The target is the chaperone protein Skp.

Target sequence: MKNMIKAASLGLIILSSSMMANAAEAAQKIGYINTAQVFQALPQREVVLQKMQEEFKDKAAELQAIQADAKTKIEKLKRDGQLMGQDEVEKLRIEIGQLDSKYKIKAQALEQASARREAEEKQKLFKVIQDAVKKVAEKEGYDIVLDTSSMQYGKPEHNLSEKVIKAIK

Starting minibinder sequence: DDDDEELDRILENMELRLEVILDYRAYAFASQSDDPEVREKKNDLLRALKAFVSDESDENRERLIEALAAFKAAIAA

Co-folded model of the target and the binder:
Amino acid sequence: MKNMIKAASLGLIILSSSMMANAAEAAQKIGYINTAQVFQALPQREVVLQKMQEEFKDKAAELQAIQADAKTKIEKLKRDGQLMGQDEVEKLRIEIGQLDSKYKIKAQALEQASARREAEEKQKLFKVIQDAVKKVAEKEGYDIVLDTSSMQYGKPEHNLSEKVIKAIK
Amino acid sequence: DDDDEELDRILENMELRLEVILDYRAYAFASQSDDPEVREKKNDLLRALKAFVSDESDENRERLIEALAAFKAAIAA
């Protein structure tokens, strides 16, 4: 390859020389990050996880209380059902069904609330990453920074992931 | 007596729903991975959860239990 370049200067391939000069002059400096790697390295990730678990503690306890109430009624039916009248058994089965329905509604509400909070907190952390990427790119003279999911190959020297992690701290 | 299994199933389904909600969100937030296996197991878990929410059959329950375990194993690696 290098020998062909030297021979090409002899062969007067002016277009090759012009293309190399033009490419160098017009070239954009492109870096990349592995956003998933950066996100995994954020110390704020654990803090946010603990905050979310604390935020949903009361709703999880409410579900556990409904489950305990249902368990008590189910155990009574299993233990005492043959000693109970048919109307009493049916009333207890209705109450168990009502607790099951209430549980499902509240469980769905908790799932939806936790999904919203997860998305919100992820968006905040991705903003932190985005701001750090901008700072590193400006400092290192990069014009464009891509995510690894959008590319097939990049030279290791243009991988900004560790510099971005260091910038976030 | 014949109903005892159905009554036990109600309690088991309640426990499973809560476990999946709490474990999935904790693990999904904590593990933002490019690993194709983790992504596949996450999608499998979400599909199994939706199926179980729609129909609490024994088949869907067993699929959800398996999917949760597979997801936990994938993120632990």

All structures and outcomes described here are model predictions, not experimental measurements.

The first variant makes the binder edits L7W and L18V. Both leucines lie in the first helix, L7 against Skp I74 and L77, and L18 against Skp Q64. The predicted interaction is weakened, so the starting sequence remains the working design. W7 additionally reaches Skp R93 and I96, while V18 trades Q64 for Skp Y103. Wider contact need not mean better fit, although either edit could be responsible.

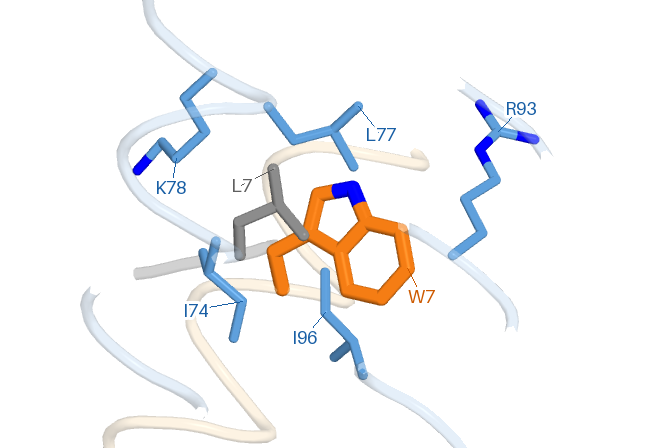
L7W beside Skp I74, L77, R93 and I96, with the old side chain gray, the new one orange and target residues blue. Only one of the repeated predictions is pictured each time, with dashes for its possible hydrogen bonds; the text counts only contacts that most of the models share.

E15Q alters a hydrogen-bond partner of Skp Q67, and the accompanying S33M alters a loop residue that only grazes Skp A36 and Q40. The modeled complex suggests little change in binding, and neither edit is kept. Glutamine preserves the hydrogen bond, which apparently needs no charge, and M33 settles against Q40 without evident benefit.

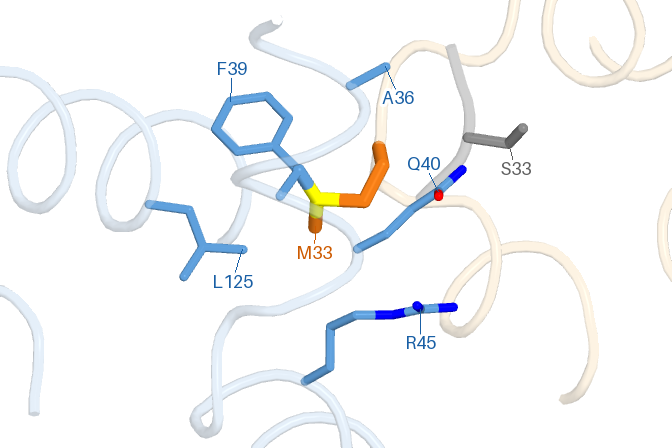
S33M near Skp A36 and Q40, with the old binder laid onto the new pose.

D3W and Q32Y replace the aspartate paired with Skp R93 and a loop glutamine resting on Skp A36, F39 and F126. The model expects binding to hold, and the working design stands. W3 lies against Skp L77 and R93, perhaps offsetting the lost salt bridge, while Y32 retains A36 and F126.

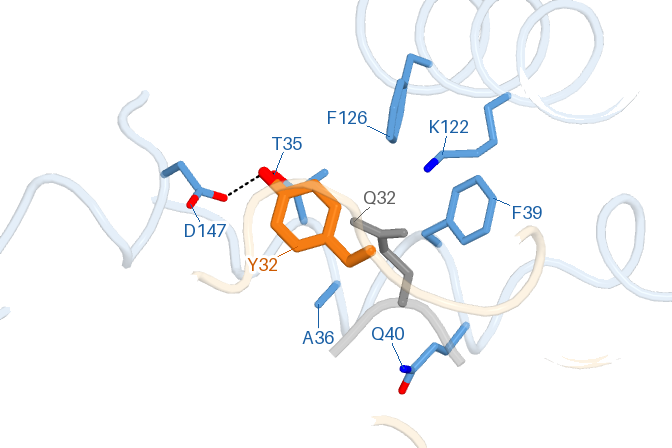
Q32Y among Skp A36, F39 and F126.

In the D4E and R25K variant, the original aspartate touches Skp K78, and the arginine contacts Skp S114 and A115 while pairing with E118. According to the structural model, binding is essentially unaffected, and the edits are set aside. E4 still meets K78, but K25 keeps only S114, suggesting that the arginine's salt bridge is dispensable.

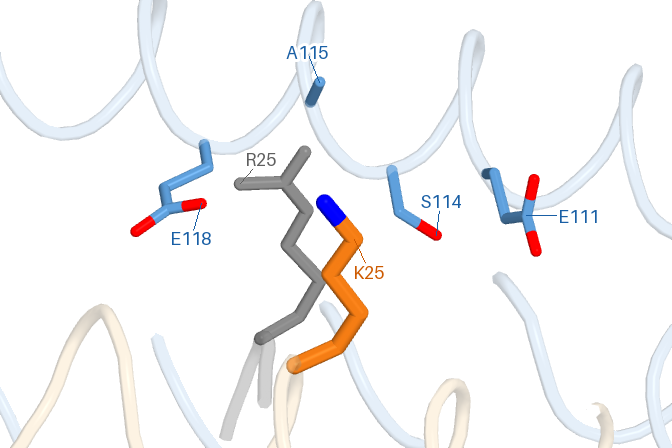
R25K beside Skp S114, A115 and E118.

M14A and A26G trim the first helix, where M14 spans Skp Q67, A70, D100 and Y103, and A26 scarcely reaches Skp L49. The predicted interaction is preserved, and neither edit is adopted. A14 keeps Q67 and Y103, including a backbone hydrogen bond to the latter, which may be enough here.

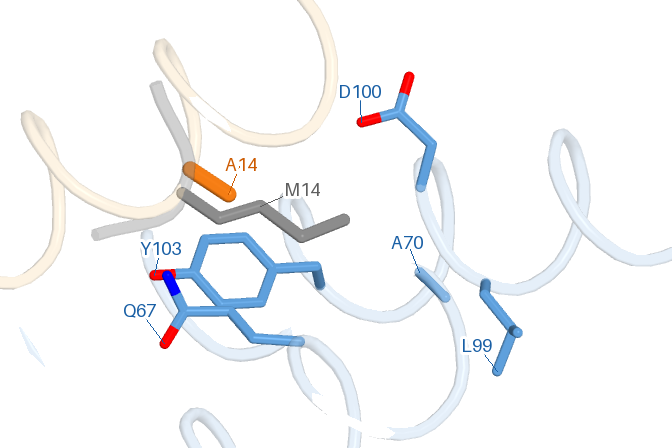
M14A facing Skp Q67, A70, D100 and Y103.

F29E and Q32S come next. F29 is surrounded by Skp F39, V48, L49, M52 and several charged side chains, while Q32 occupies the neighboring patch at Skp F126. Modeling suggests about the same binding, and the working design is retained. E29 touches only L49, but new hydrogen bonds link binder S32 to Skp R45 and binder S31 to Skp E118, which also pairs with binder K42. These polar interactions may compensate for the lost aromatic packing.

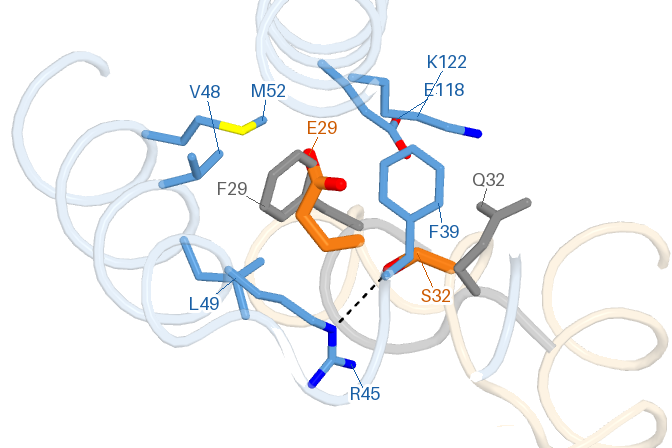
F29E and Q32S near Skp F39, R45, L49 and E118.

D3E lengthens the partner of Skp R93, while L11P replaces a leucine lying on Skp A70, K71 and I74. The model expects binding to rise, and both edits enter the working design. E3 makes only glancing contact with R93. P11 keeps I74 and gains a backbone hydrogen bond with Skp Q67, and binder L18 now reaches Skp A60. Proline usually disrupts helices, but here it may adjust how the helix sits; its contribution is not isolated from that of D3E.

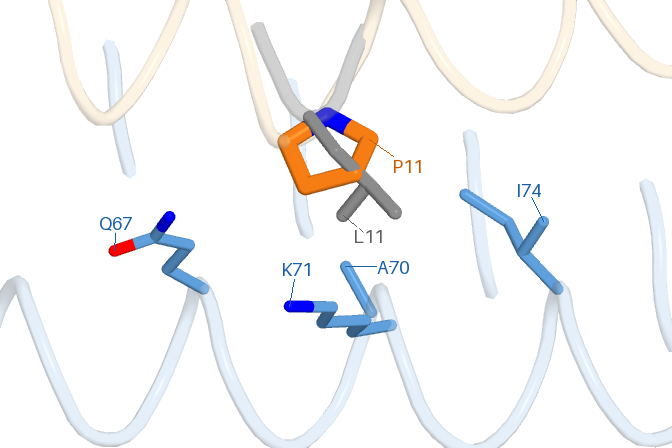
L11P beside Skp Q67, A70, K71 and I74.

R25M and A30L alter the far end of that helix, where R25 engages Skp S114, A115 and E118, and A30 has a backbone hydrogen bond with Skp R45. The modeled complex suggests tighter binding than in the working design, and both edits are carried forward. M25 exchanges the salt bridge for contact with Skp M52, Q53 and F56 while still touching S114. L30 keeps the hydrogen bond and leans on Skp R45 and L49. Together they plausibly bury more nonpolar surface.

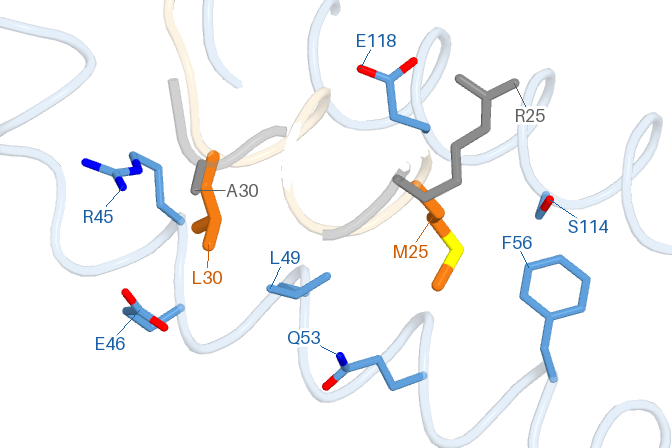
R25M and A30L near Skp R45, L49, Q53 and F56.

L18I and Q32S change a leucine now nestled against Skp A60, L63 and Q64, and the glutamine on Skp A36, F39 and F126. According to the model, binding decreases, and the pair is dropped. I18 shifts from A60 toward Skp Y103, and S32 loses both phenylalanines. That loss may matter because the polar links that accompany Q32S in the F29E variant are not gained here.

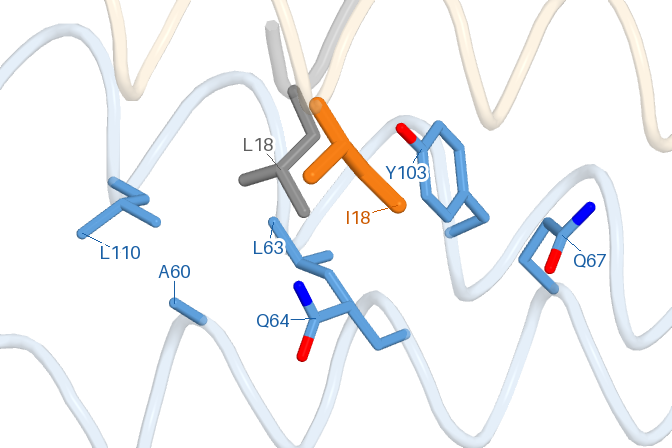
L18I among Skp A60, L63, Q64 and Y103.

S31H and Q32Y modify the loop, where S31 shares a backbone hydrogen bond with Skp K122 and Q32 covers the same aromatic patch. The computed interaction is maintained, and neither edit is retained. H31 adds a hydrogen bond to Skp Q40, and Y32 keeps the patch while reaching Skp T35. The loop seems to accommodate larger residues without profiting from them.

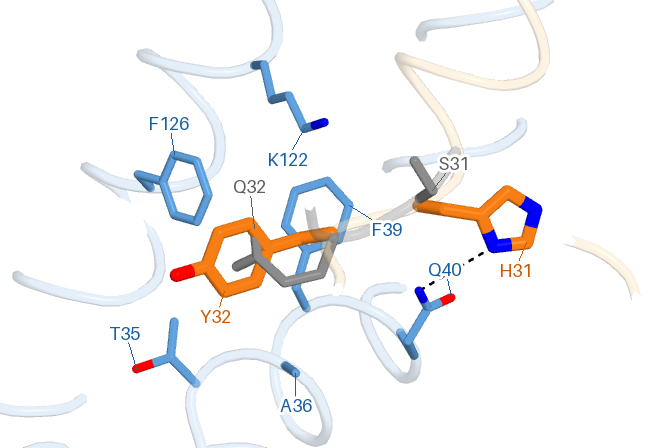
Q32Y and S31H near Skp F39, Q40, K122 and F126.

I21V shortens a helical residue touching Skp A107, L110 and E111, while A28H enlarges one that touches Skp E118 and has a backbone hydrogen bond with K122. Binding is expected to stay level, leaving the working design unchanged. V21 gives up A107 and H28 adds a hydrogen bond to E118, changes that may be minor or may cancel.

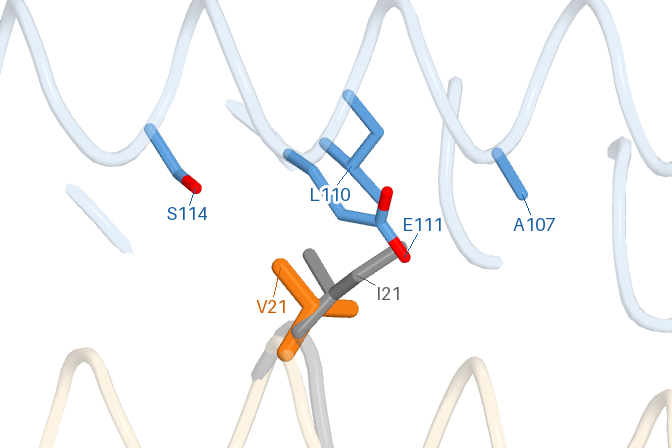
I21V beside Skp A107, L110 and E111.

L7K and E56I replace the leucine on Skp I74 and L77 and a loop glutamate that pairs with Skp K104 near the like-charged D100. The structural model indicates reduced binding, and both are discarded. K7 loses the hydrophobic contacts and brings a positive charge near Skp R93, while I56 finds no stable partner. Lost packing, repulsion and the missing salt bridge could all contribute.

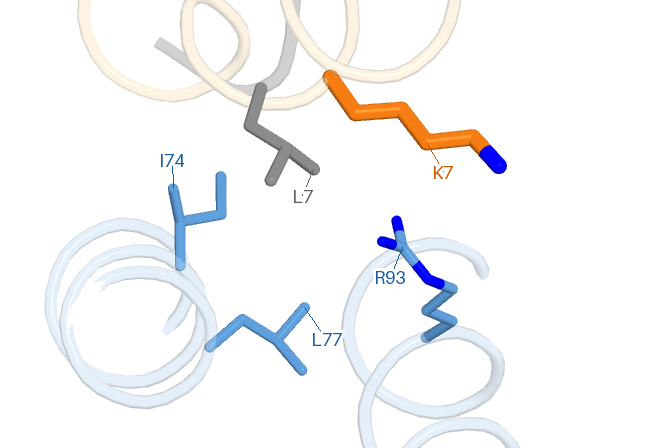
L7K near Skp I74, L77 and R93.

L7V and L18M exchange the leucines facing Skp I74 and L77, and Skp A60, L63 and Q64, respectively. In this variant the predicted interaction is weaker, so the leucines stay. M18 keeps the same neighbors, but V7 swaps L77 for Skp I96. The working design's salt bridges from E3 to Skp R93 and from R17 to Skp E111 also disappear, although binder D4 takes over R93. Side-chain shape may therefore matter as well as hydrophobicity.

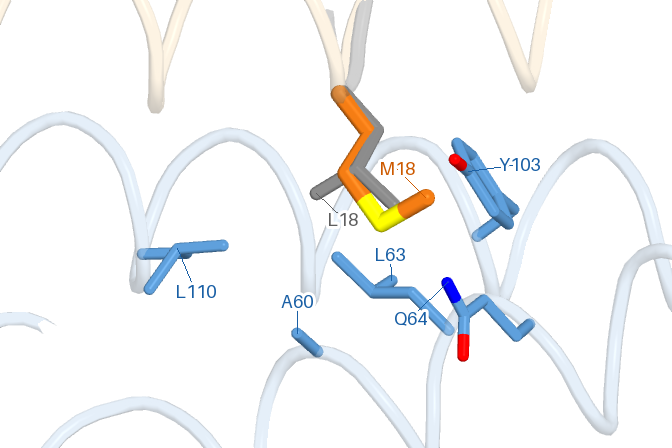
L18M facing Skp A60, L63 and Q64.

D4E and A28W enlarge the residues touching Skp K78 and E118, respectively. The modeled complex suggests no appreciable change in binding, and neither is taken forward. Both contacts persist, as does the backbone hydrogen bond between position 28 and Skp K122, implying that even tryptophan has room there.

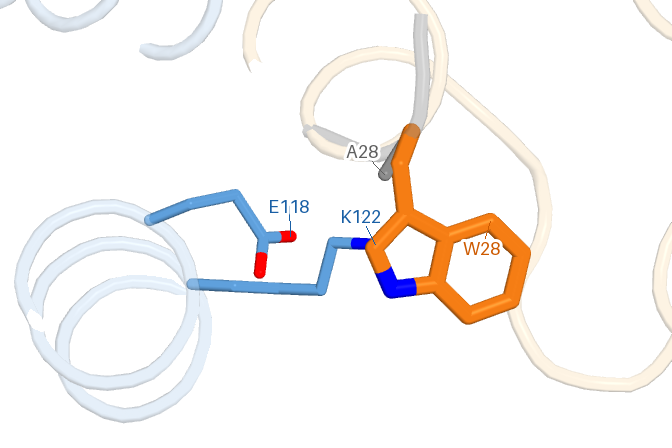
A28W beside Skp E118 and K122.

P11R and E56F remove the proline that meets Skp Q67, K71 and I74 and the glutamate paired with Skp K104. The model expects binding to fall sharply, and the variant is rejected. R11 touches only the similarly charged K71, and F56 rests on K104 without a salt bridge. Farther along, binder L18 loses Skp A60 and binder M25 loses Skp M52 and Q53, suggesting that the pair unsettles much of the helix.

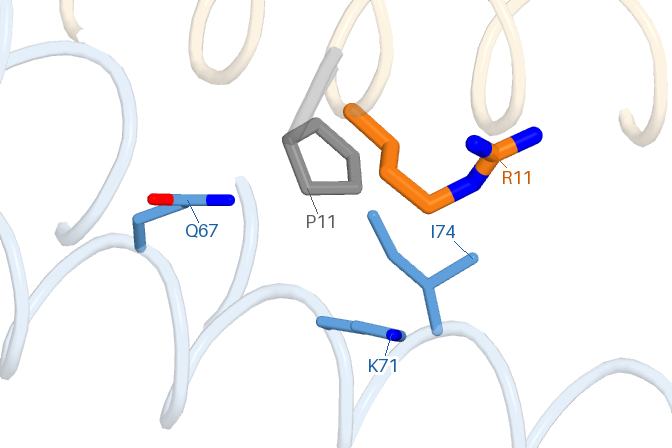
P11R near Skp Q67, K71 and I74.

L18I returns with A28N, changing the leucine on Skp A60, L63 and Q64 and the alanine beside Skp E118 and K122. According to the model, binding is about the same, and the working design stands. I18 holds A60 and L63, and N28 adds a hydrogen bond to E118. Isoleucine can thus be tolerated, which points tentatively to Q32S, or the combination, in the earlier L18I decline.

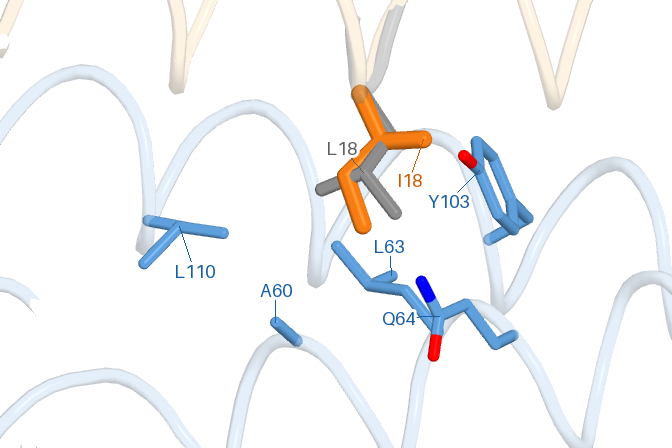
L18I beside Skp A60, L63 and Q64.

M14A is paired with L22E, removing the methionine across Skp Q67, A70, D100 and Y103 and a leucine that just brushes Skp A60. The predicted interaction weakens, and neither edit is kept. A14 again loses A70 and D100, while E22 remains peripheral. Binder M25 also leaves Skp S114, and binder F29 loses a backbone hydrogen bond with Skp E118. The earlier tolerance of M14A casts suspicion on the new charge, though that comparison involves a different background.

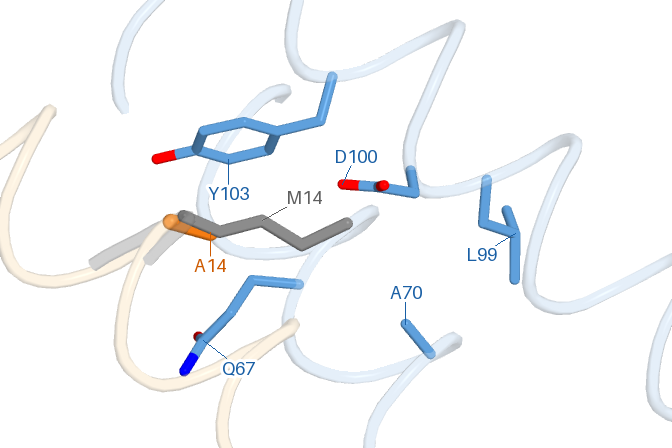
M14A among Skp Q67, A70, D100 and Y103.

The best design overall carries D3E, L11P, R25M and A30L. It is predicted to bind far better than the start, and its interface is modeled with confidence.

Final sequence: DDEDEELDRIPENMELRLEVILDYMAYAFLSQSDDPEVREKKNDLLRALKAFVSDESDENRERLIEALAAFKAAIAA

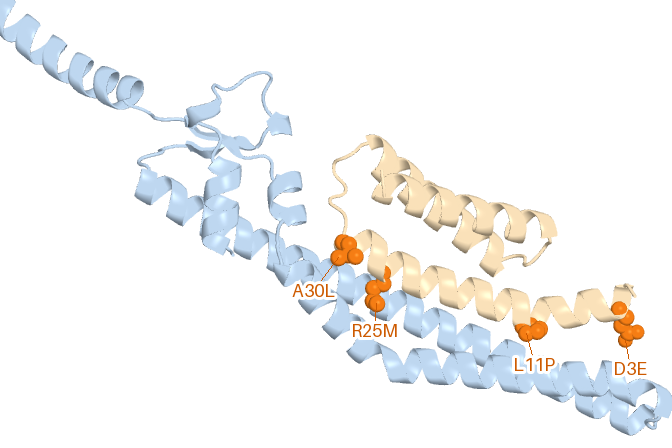
The final complex, with Skp pale blue, the binder pale orange and side chains that differ from the start as orange spheres.

The predictions favor a binder whose first helix lays nonpolar side chains along Skp's helices. At one end, they prefer leucine at position 7 against Skp I74 and L77, and proline at 11 beside Skp Q67 and I74, introduced with glutamate at 3. In the middle, leucine, or in some contexts isoleucine, at 18 suits Skp A60 and L63. At the other end, methionine at 25 and leucine at 30 jointly cover Skp L49, M52 and F56, while glutamine or tyrosine at 32 reaches Skp F126. Position 28 accepts varied side chains, and even the extensively packed F29 can be exchanged alongside Q32S in the starting design.

The predictions argue against tryptophan, lysine or valine at 7, glutamate at 22 combined with alanine at 14, and serine at 32 combined with isoleucine at 18. Both variants that break the salt bridge from binder E56 to Skp K104 lose predicted binding, most severely when arginine also replaces P11. Because every edit comes paired with another, these preferences are firmer for the combinations than for any single residue.